Target, BON domain-containing protein: MAGPIDLEVNRQVRKILIRHWIDLGRVLFRSVQGSVTVRGTLERIAGVSEPLTPTIVATIFFELKRAPDVRRLTVDLTNWKEEAGNWKRVEASDITPAAPPSTGVGGTYRIADSTP

Starting antibody Fv, with heavy (HC) and light (LC) chains each numbered sequentially: VH: DVQLQESGPSLVKPSQTLSLTCSVTGDSRSVRHISWIRKFPGNRLEYMGYVDEDGDTTYNPSLKSRISITRDTSKNQYYLDLNSVTTEDTATYYCANIHLNYWGQGTLVTVSA VL: DIVLTQSPATLSVTPGNSVSLSCRASQSVSHFLHWYQQKSHESPRLLIKFATSRVSGIPSRFSGSGSGTDFTLSINSVETEDFGMYFCQQSYSDPGTFGGGTKLEIK

Co-folded model of the target and the binder:
């Protein structure tokens, strides 16, 4: 159940993603009682941005974890995965073709493909 | 490519509302967040605020009581309203995307009695 | 607000010489510092993003350096088309703010 604190958390998350030039049309995020879920595809806007690197991705999620009132961060991206504390881009050959999205949590979440 | 263009009156009287429109044409996927910036005589730039793709706004605190940025997604247009203007609001007004890499040509608005 | 102080306010240079423009932030903006050029009667043009990354199409004589609070825009071998205003802009904290500008003019 989202409360008033979650509106401000969502604004902070959005500002951090915008600051890193992330294409907000491809990523989904939502806070519920300070528990933030980030799903979808994490990419920078086309045409004017250099591609994300593992270091930049790590920086983005470090900033998200430290944003005011963020209590927990869960990341489920189609194009990035975290292994042993390091971020790696998911290879195109590793991506399962789109399955129908699942709406396992109420709200406006768009569930990313089941595997990165 | 994407193009942004400002339109609106060039002369506004003190105490009135300054209203401008930013029209976005071309591939608008890269321009889903619109900022308004103004340049005063003497070349000082001021970031006024923005509206994001969800319709949420962030305003410069110095303008917060007077500014409204809105949008009409069906027309790909974005609007700036600045209330209760004074001669100190005379400036060239620009719209740009949030990252400030696409700019309109700017429109000079003079506030004069 | 984060204040960006640009120096010098005016820089007179003979074409062919190199220059450096300074931007100093009142508090750390990490790498979220960008450089713009504005010629007379034109809109600002983004030159350098994230302190050091030149935008595609910007000549290689432009380069940026710095992080945190101290930033520099360098122009090697200034050309006549380079004269105009130069602004730094931070996107680290809302509201985004601009420096006061440096006017680059012909000596």
């Amino acid at each position: 159940m989202a409360g008033p604190i979650d509106l401000e958390v969502n604004r902070q998350v959005r500002k951090i993603l915008i600051r890193h030039w992330i294409d907000l049309g491809r990523v989904l995020f939502r806070s519920v009682q300070g528990s933030v879920t980030v799903r979808g595809t994490l990419e920078r806007i086309a045409g004017v941005s250099e591609p994300l690197t593992p270091t930049i991705v790590a920086t983005i999620f470090f900033e998200l974890k430290r944003a005011p009132d963020v209590r927990r961060l869960t990341v489920d991206l189609t194009n990035w995965k975290e292994e042993a504390g390091n971020w790696k881009r998911v290879e195109a050959s590793d991506i399962t073709p789109a399955a129908p999205p699942s709406t396992g949590v109420g709200g406006t979440y768009r569930i990313a493909d089941s595997t990165p | 490519d994407v193009q942004l263009q400002e339109s609106g009156p060039s002369l506004v009287k003190p105490s009135q509302t300054l209203s401008l429109t930013c029209s976005v044409t071309g591939d608008s996927r890269s321009v889903r967040h619109i900022s308004w910036i103004r340049k005063f005589p003497g070349n000082r730039l001021e970031y006024m605020g923005y509206v994001d793709e969800d319709g949420d706004t962030t305003y410069n605190p110095s303008l917060k009581s007077r500014i409204s940025i809105t949008r009409d997604t069906s027309k790909n247009q974005y609007y700036l309203d600045l209330n209760s203007v004074t001669t100190e609001d005379t400036a060239t007004y620009y719209c740009a995307n949030i990252h400030l890499n696409y700019w309109g040509q700017g429109t000079l608005v003079t506030v004069s009695a | 607000d984060i204040v960006l102080t640009q120096s010098p306010a005016t820089l007179s240079v003979t074409p062919g010489n190199s220059v450096s423009l300074s931007c100093r932030a009142s508090q750390s903006v990490s790498h979220f510092l960008h450089w713009y050029q504005q010629k007379s009667h034109e809109s600002p043009r983004l030159l350098i993003k994230f302190a050091t990354s030149r935008v595609s199409g910007i000549p290689s004589r432009f380069s940026g350096s710095g992080s945190g609070t101290d930033f520099t825009l360098s122009i090697n071998s200034v050309e006549t088309e380079d004269f105009g205003m130069y602004f730094c802009q931070q996107s680290y904290s809302d509201p985004g703010t601009f420096g006061g500008g440096t006017k680059l003019e012909i000596k």

Every structure and outcome here was computed, and none rests on a binding measurement.

## Design 1: LC D94S

Introducing LC D94S brought a large decline in predicted binding. LC D94, in CDR-L3, had rested against target K15 and formed a salt bridge with it. With serine, the binder could not be placed reliably, plausibly because a short, neutral side chain could not supply that charge pairing.

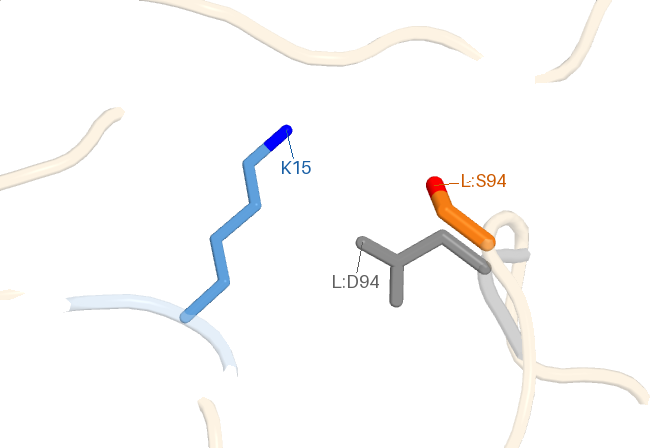
LC D94S beside target K15, with the old side chain gray, the new one orange and target residues blue. Here and below, any dashes link polar atoms that lie close in one sampled model; the text counts only contacts that most of the models share.

## Design 2: LC F32Y/F50G

Under LC F32Y/F50G, modelled binding held about steady versus the running best, still the starting design. In CDR-L1, LC F32 had touched target R19 and H20; tyrosine stayed against R19 and hydrogen-bonded to target H20 and E63. In CDR-L2, glycine gave up LC F50's packing with target W21 and R44. The binder shifted, trading contacts elsewhere. Gains may have offset losses, and neither replacement was kept.

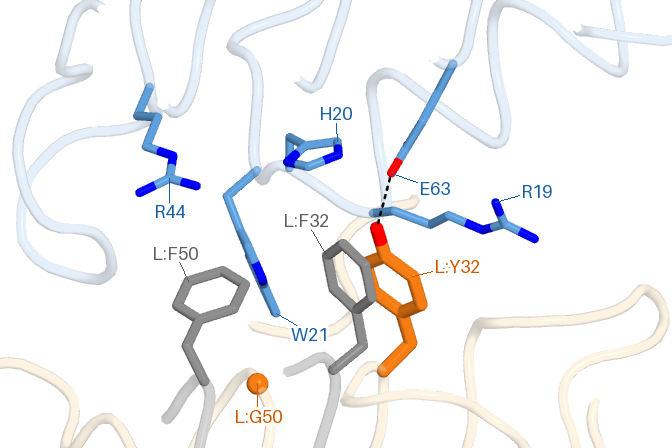
LC F32Y/F50G with target R19, H20, W21, R44 and E63.

## Design 3: HC T58E/LC S91K

With HC T58E/LC S91K, the binder was predicted to hold the target much less firmly. HC T58, in CDR-H2, had hydrogen-bonded to target R11, while LC S91, in CDR-L3, had grazed target R19. No dependable complex emerged. Lysine may have been unwelcome near that arginine, but its effect could not be separated from the glutamate's.

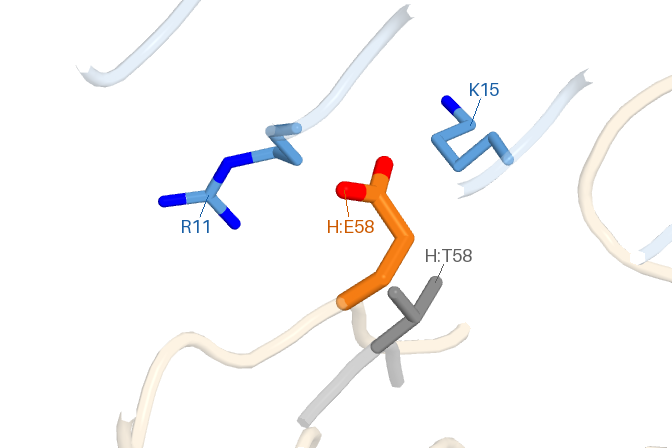
HC T58E with target R11 and K15.

## Design 4: HC E53G/Y102K

The thing to know about HC E53G/Y102K is that it greatly weakened the computed interaction. HC E53, in CDR-H2, had only brushed target L24, and HC Y102, in CDR-H3, had made no lasting contact. Those sparse contacts did not explain why the binder's placement became uncertain.

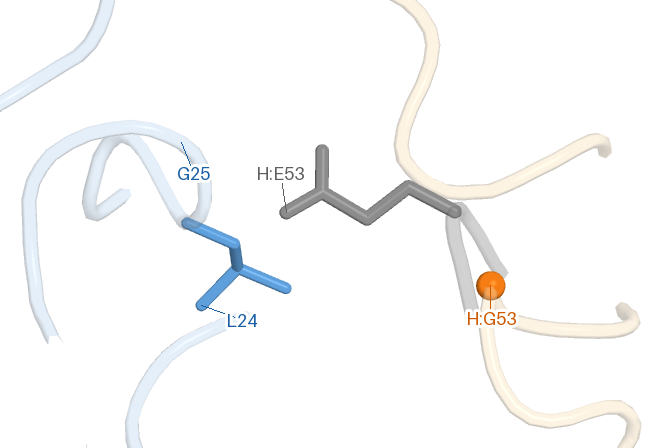
HC E53G with target L24 and G25.

## Design 5: HC Y50D/LC F32L

Introducing HC Y50D/LC F32L produced a steep drop in expected binding. HC Y50, in CDR-H2, had lightly touched target K15, and LC F32 had lain against target R19 and H20. No convincing arrangement remained. Losing either aromatic ring could have removed support at the interface.

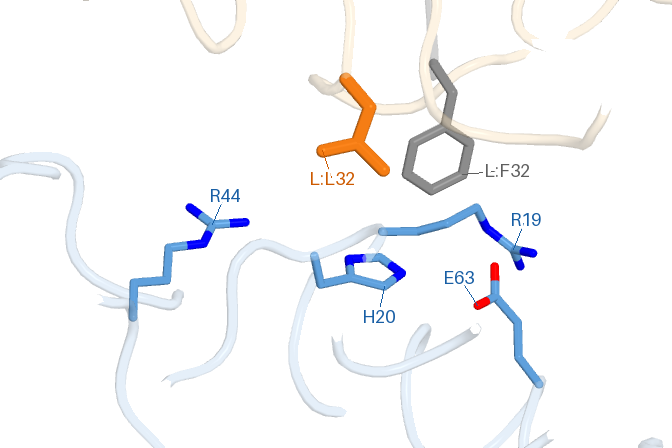
LC F32L with target R19, H20, R44 and E63.

## Design 6: HC D52L/LC S93E

After HC D52L/LC S93E, predicted binding improved over the running best. In CDR-H2, leucine gave up HC D52's salt bridge to target R14 but still packed against that residue and also reached target L24. In CDR-L3, LC S93 had lacked a stable contact, whereas glutamate just reached target K15. Added nonpolar packing, extra negative charge near the lysine, or both may have helped. The pair was carried forward.

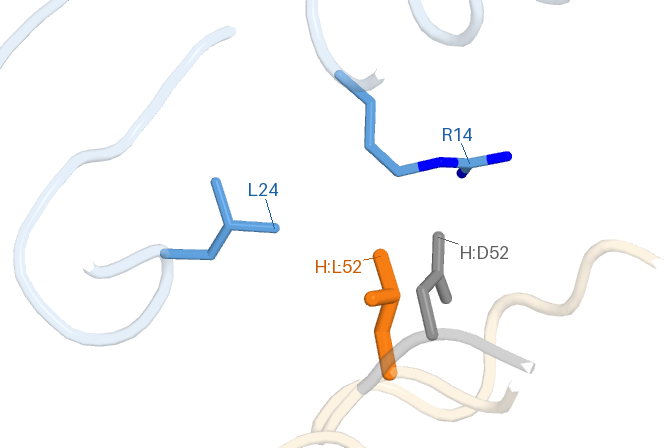
HC D52L with target R14 and L24.

## Design 7: HC L52D/H99N

With HC L52D/H99N, the modelled binder held the target far less firmly. The reversion removed the leucine beside target R14 and L24. HC H99, in CDR-H3, had hydrogen-bonded to the backbone of target I18 and nestled against target I18, W21 and I45. No trustworthy placement was found. Since the starting design had accommodated HC D52, suspicion fell on losing the histidine, though that was not tested alone.

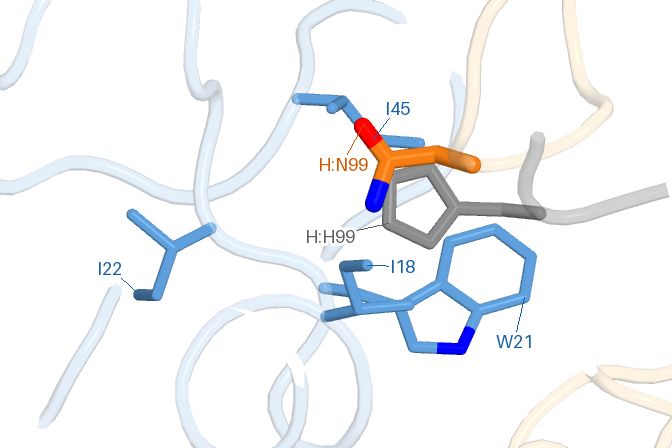
HC H99N with target I18, W21, I22 and I45.

## Design 8: HC S30R

HC S30R left the predicted interaction essentially alone. This CDR-H1 serine had no regular target partner. Arginine reached target A46, but the hydrogen bond from LC S53 to target E50 disappeared. The exchange apparently offered no net benefit and was not kept.

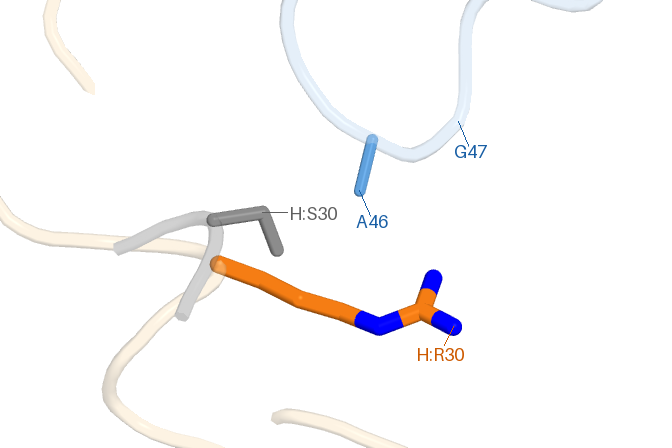
HC S30R with target A46 and G47.

## Design 9: HC H99L/N101W

Introducing HC H99L/N101W gave a severe decline in computed binding. Within CDR-H3, HC H99 had engaged target I18, W21 and I45, and HC N101 had touched target V48. The new binder had no well-defined position. Leucine's inability to form a side-chain hydrogen bond, or tryptophan's bulk, could have been responsible.

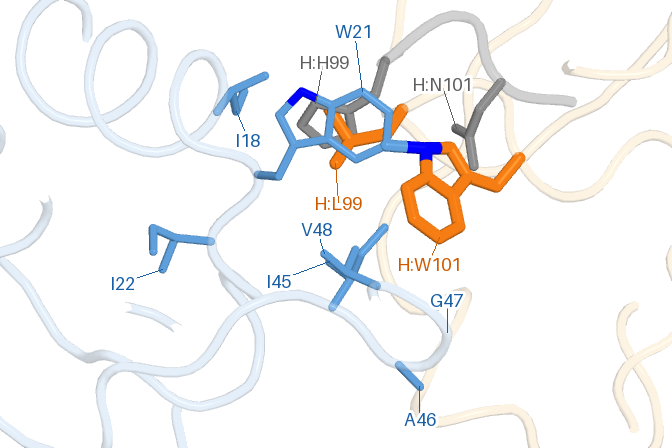
HC H99L/N101W with target residues including I18, W21, I45 and V48.

## Design 10: LC F50L/Y92F

Following LC F50L/Y92F, predicted binding deteriorated versus the running best. LC L50 kept the contact with target W21 but lost target R44. In CDR-L3, LC F92 preserved the backbone hydrogen bond to target R19 but not tyrosine's packing there. LC D94 also stopped packing against target K15. Thinner coverage of these basic side chains may have mattered, through either replacement.

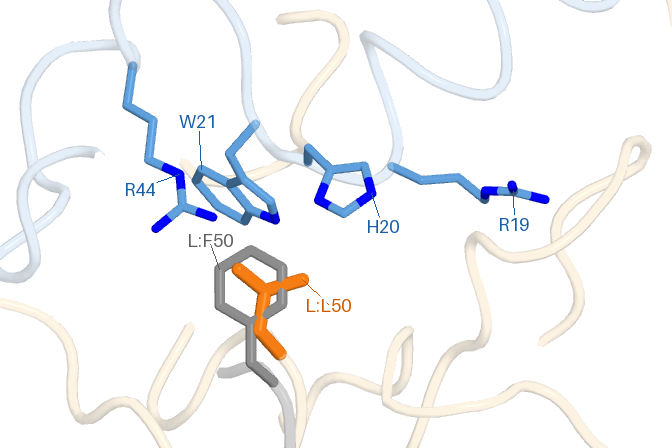
LC F50L with target R19, H20, W21 and R44.

## Design 11: HC N101Q

With HC N101Q, the binder was expected to hold the target more firmly. Asparagine had contacted target V48; glutamine lay against target W21 as the binder shifted. Its extra methylene may have provided reach without the bulk of the tryptophan tried earlier. This design became the running best.

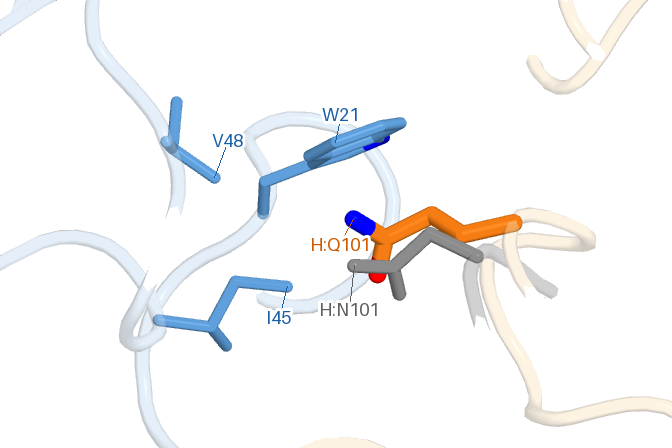
HC N101Q with target W21, I45 and V48.

## Design 12: LC F50I

The main point about LC F50I is that it sharply weakened the modelled interaction. Isoleucine, like leucine, retained target W21 but lost target R44. The binder moved, and LC D94 again lost its packing with target K15. Branched aliphatic side chains seemed to fit this site less well than a flat ring. Losing the ring was not always costly, however: glycine had been tolerated alongside LC F32Y.

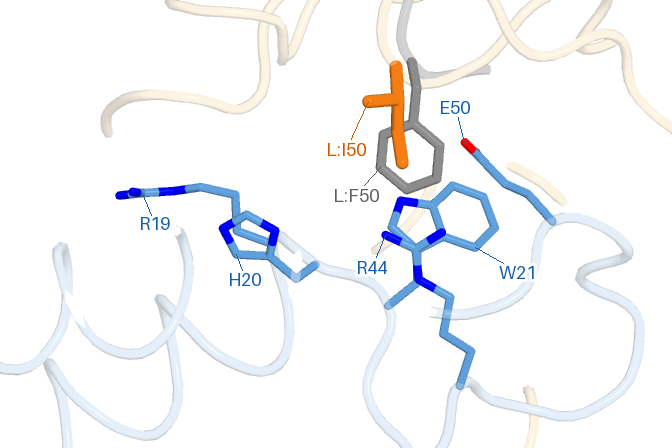
LC F50I with target R19, H20, W21, R44 and E50.

## Design 13: HC I98L

Introducing HC I98L yielded no appreciable change in predicted binding. Both isomers at this CDR-H3 position sat against target I18, although the binder's placement shifted. Either apparently suited that nonpolar contact, and the running best stood.

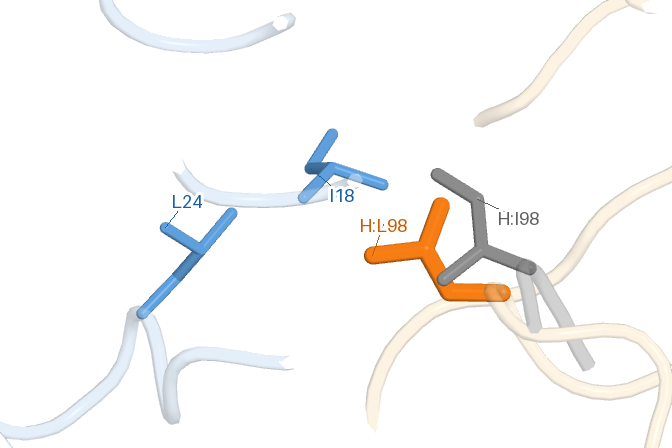
HC I98L with target I18 and L24.

## Design 14: LC S91G

Under LC S91G, computed binding stayed roughly level with the running best. By this stage LC S91 made a backbone hydrogen bond to target K15; glycine lost it and only skimmed target R19. As the binder resettled, LC H34 met target W21 and LC E93 formed a salt bridge with target K15. These changes may have cancelled out, and the design was not adopted.

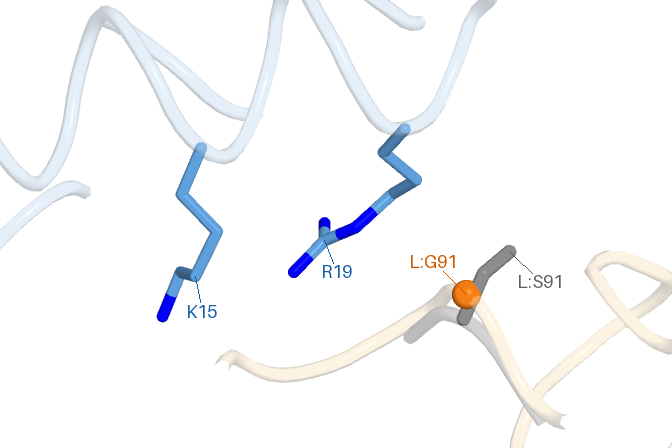
LC S91G with target K15 and R19.

## Design 15: HC I98L/LC S91G

With HC I98L/LC S91G, the binder gripped the target more firmly in the prediction. HC L98 stayed against target I18, and the trade seen with LC G91 recurred: the backbone bond to target K15 went, while LC H34 gained target W21 and LC E93 paired with K15. In the shifted complex, HC T58 also hydrogen-bonded to target R14, and HC R29 lost a salt bridge to target D23. Neither replacement had helped alone, suggesting that together they allowed a better seating. Both were carried forward.

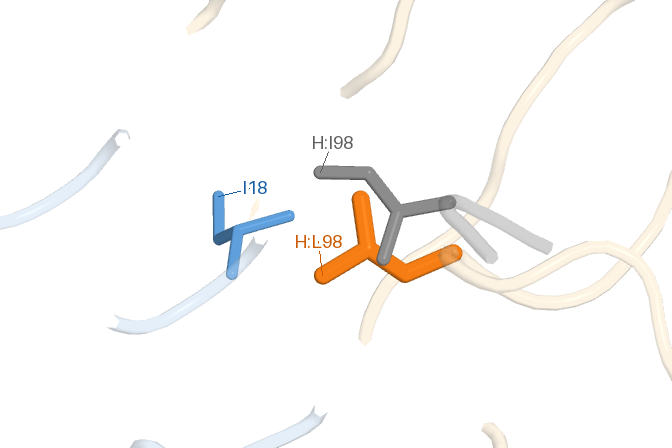
HC I98L with target I18.

## Design 16: HC D56E

HC D56E left the expected interaction much as it was. In CDR-H2, glutamate preserved aspartate's salt bridge to target R14 and added packing, but HC T58 lost its hydrogen bond to the same arginine. Either acid seemed adequate, and the replacement was not kept.

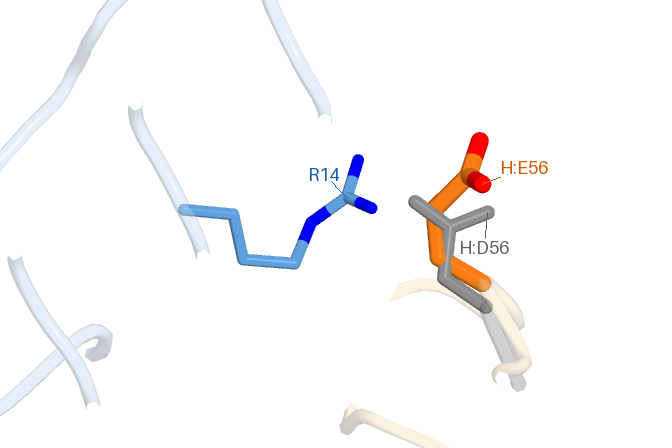
HC D56E with target R14.

## The overall best

Design 15 was the best, with predicted binding far better than at the start. It carried HC D52L/I98L/N101Q and LC S91G/S93E.

Final sequence: VH: DVQLQESGPSLVKPSQTLSLTCSVTGDSRSVRHISWIRKFPGNRLEYMGYVLEDGDTTYNPSLKSRISITRDTSKNQYYLDLNSVTTEDTATYYCANLHLQYWGQGTLVTVSA VL: DIVLTQSPATLSVTPGNSVSLSCRASQSVSHFLHWYQQKSHESPRLLIKFATSRVSGIPSRFSGSGSGTDFTLSINSVETEDFGMYFCQQGYEDPGTFGGGTKLEIK

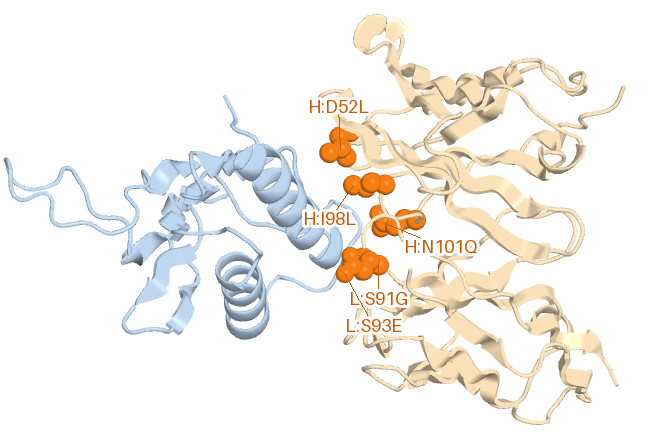
The whole final complex, with the target pale blue, the binder pale orange and side chains that differ from the start as orange spheres.

## What this target wants

The predictions favored close packing around target W21 and I18. HC H99 and Q101, with LC H34, K49 and F50, surrounded the tryptophan, while HC Y50 and L98 covered the isoleucine. The preferred choices were histidine at HC 99, which also bonded to the target backbone, glutamine at HC 101 and phenylalanine at LC 50. Leucine at HC 98 and glycine at LC 91 helped only as a pair. Nearby, aromatic LC F32 and Y92 covered target R19, and nonpolar HC L52 spanned target R14 and L24.

Around that core, the models favored complementary charges: an acid at HC 56 for target R14, acids at LC 93 and 94 for target K15, and basic HC R32 and LC K49 for target D23 and E50, respectively.

The clearest replacements to avoid were LC D94S and LC F50I, each predicted to be very costly alone. Designs that replaced HC H99, or put lysine at LC 91 or tryptophan at HC 101, also fared badly, as did HC E53G/Y102K and HC Y50D/LC F32L. Those warnings came from paired replacements, so the individual causes remained uncertain.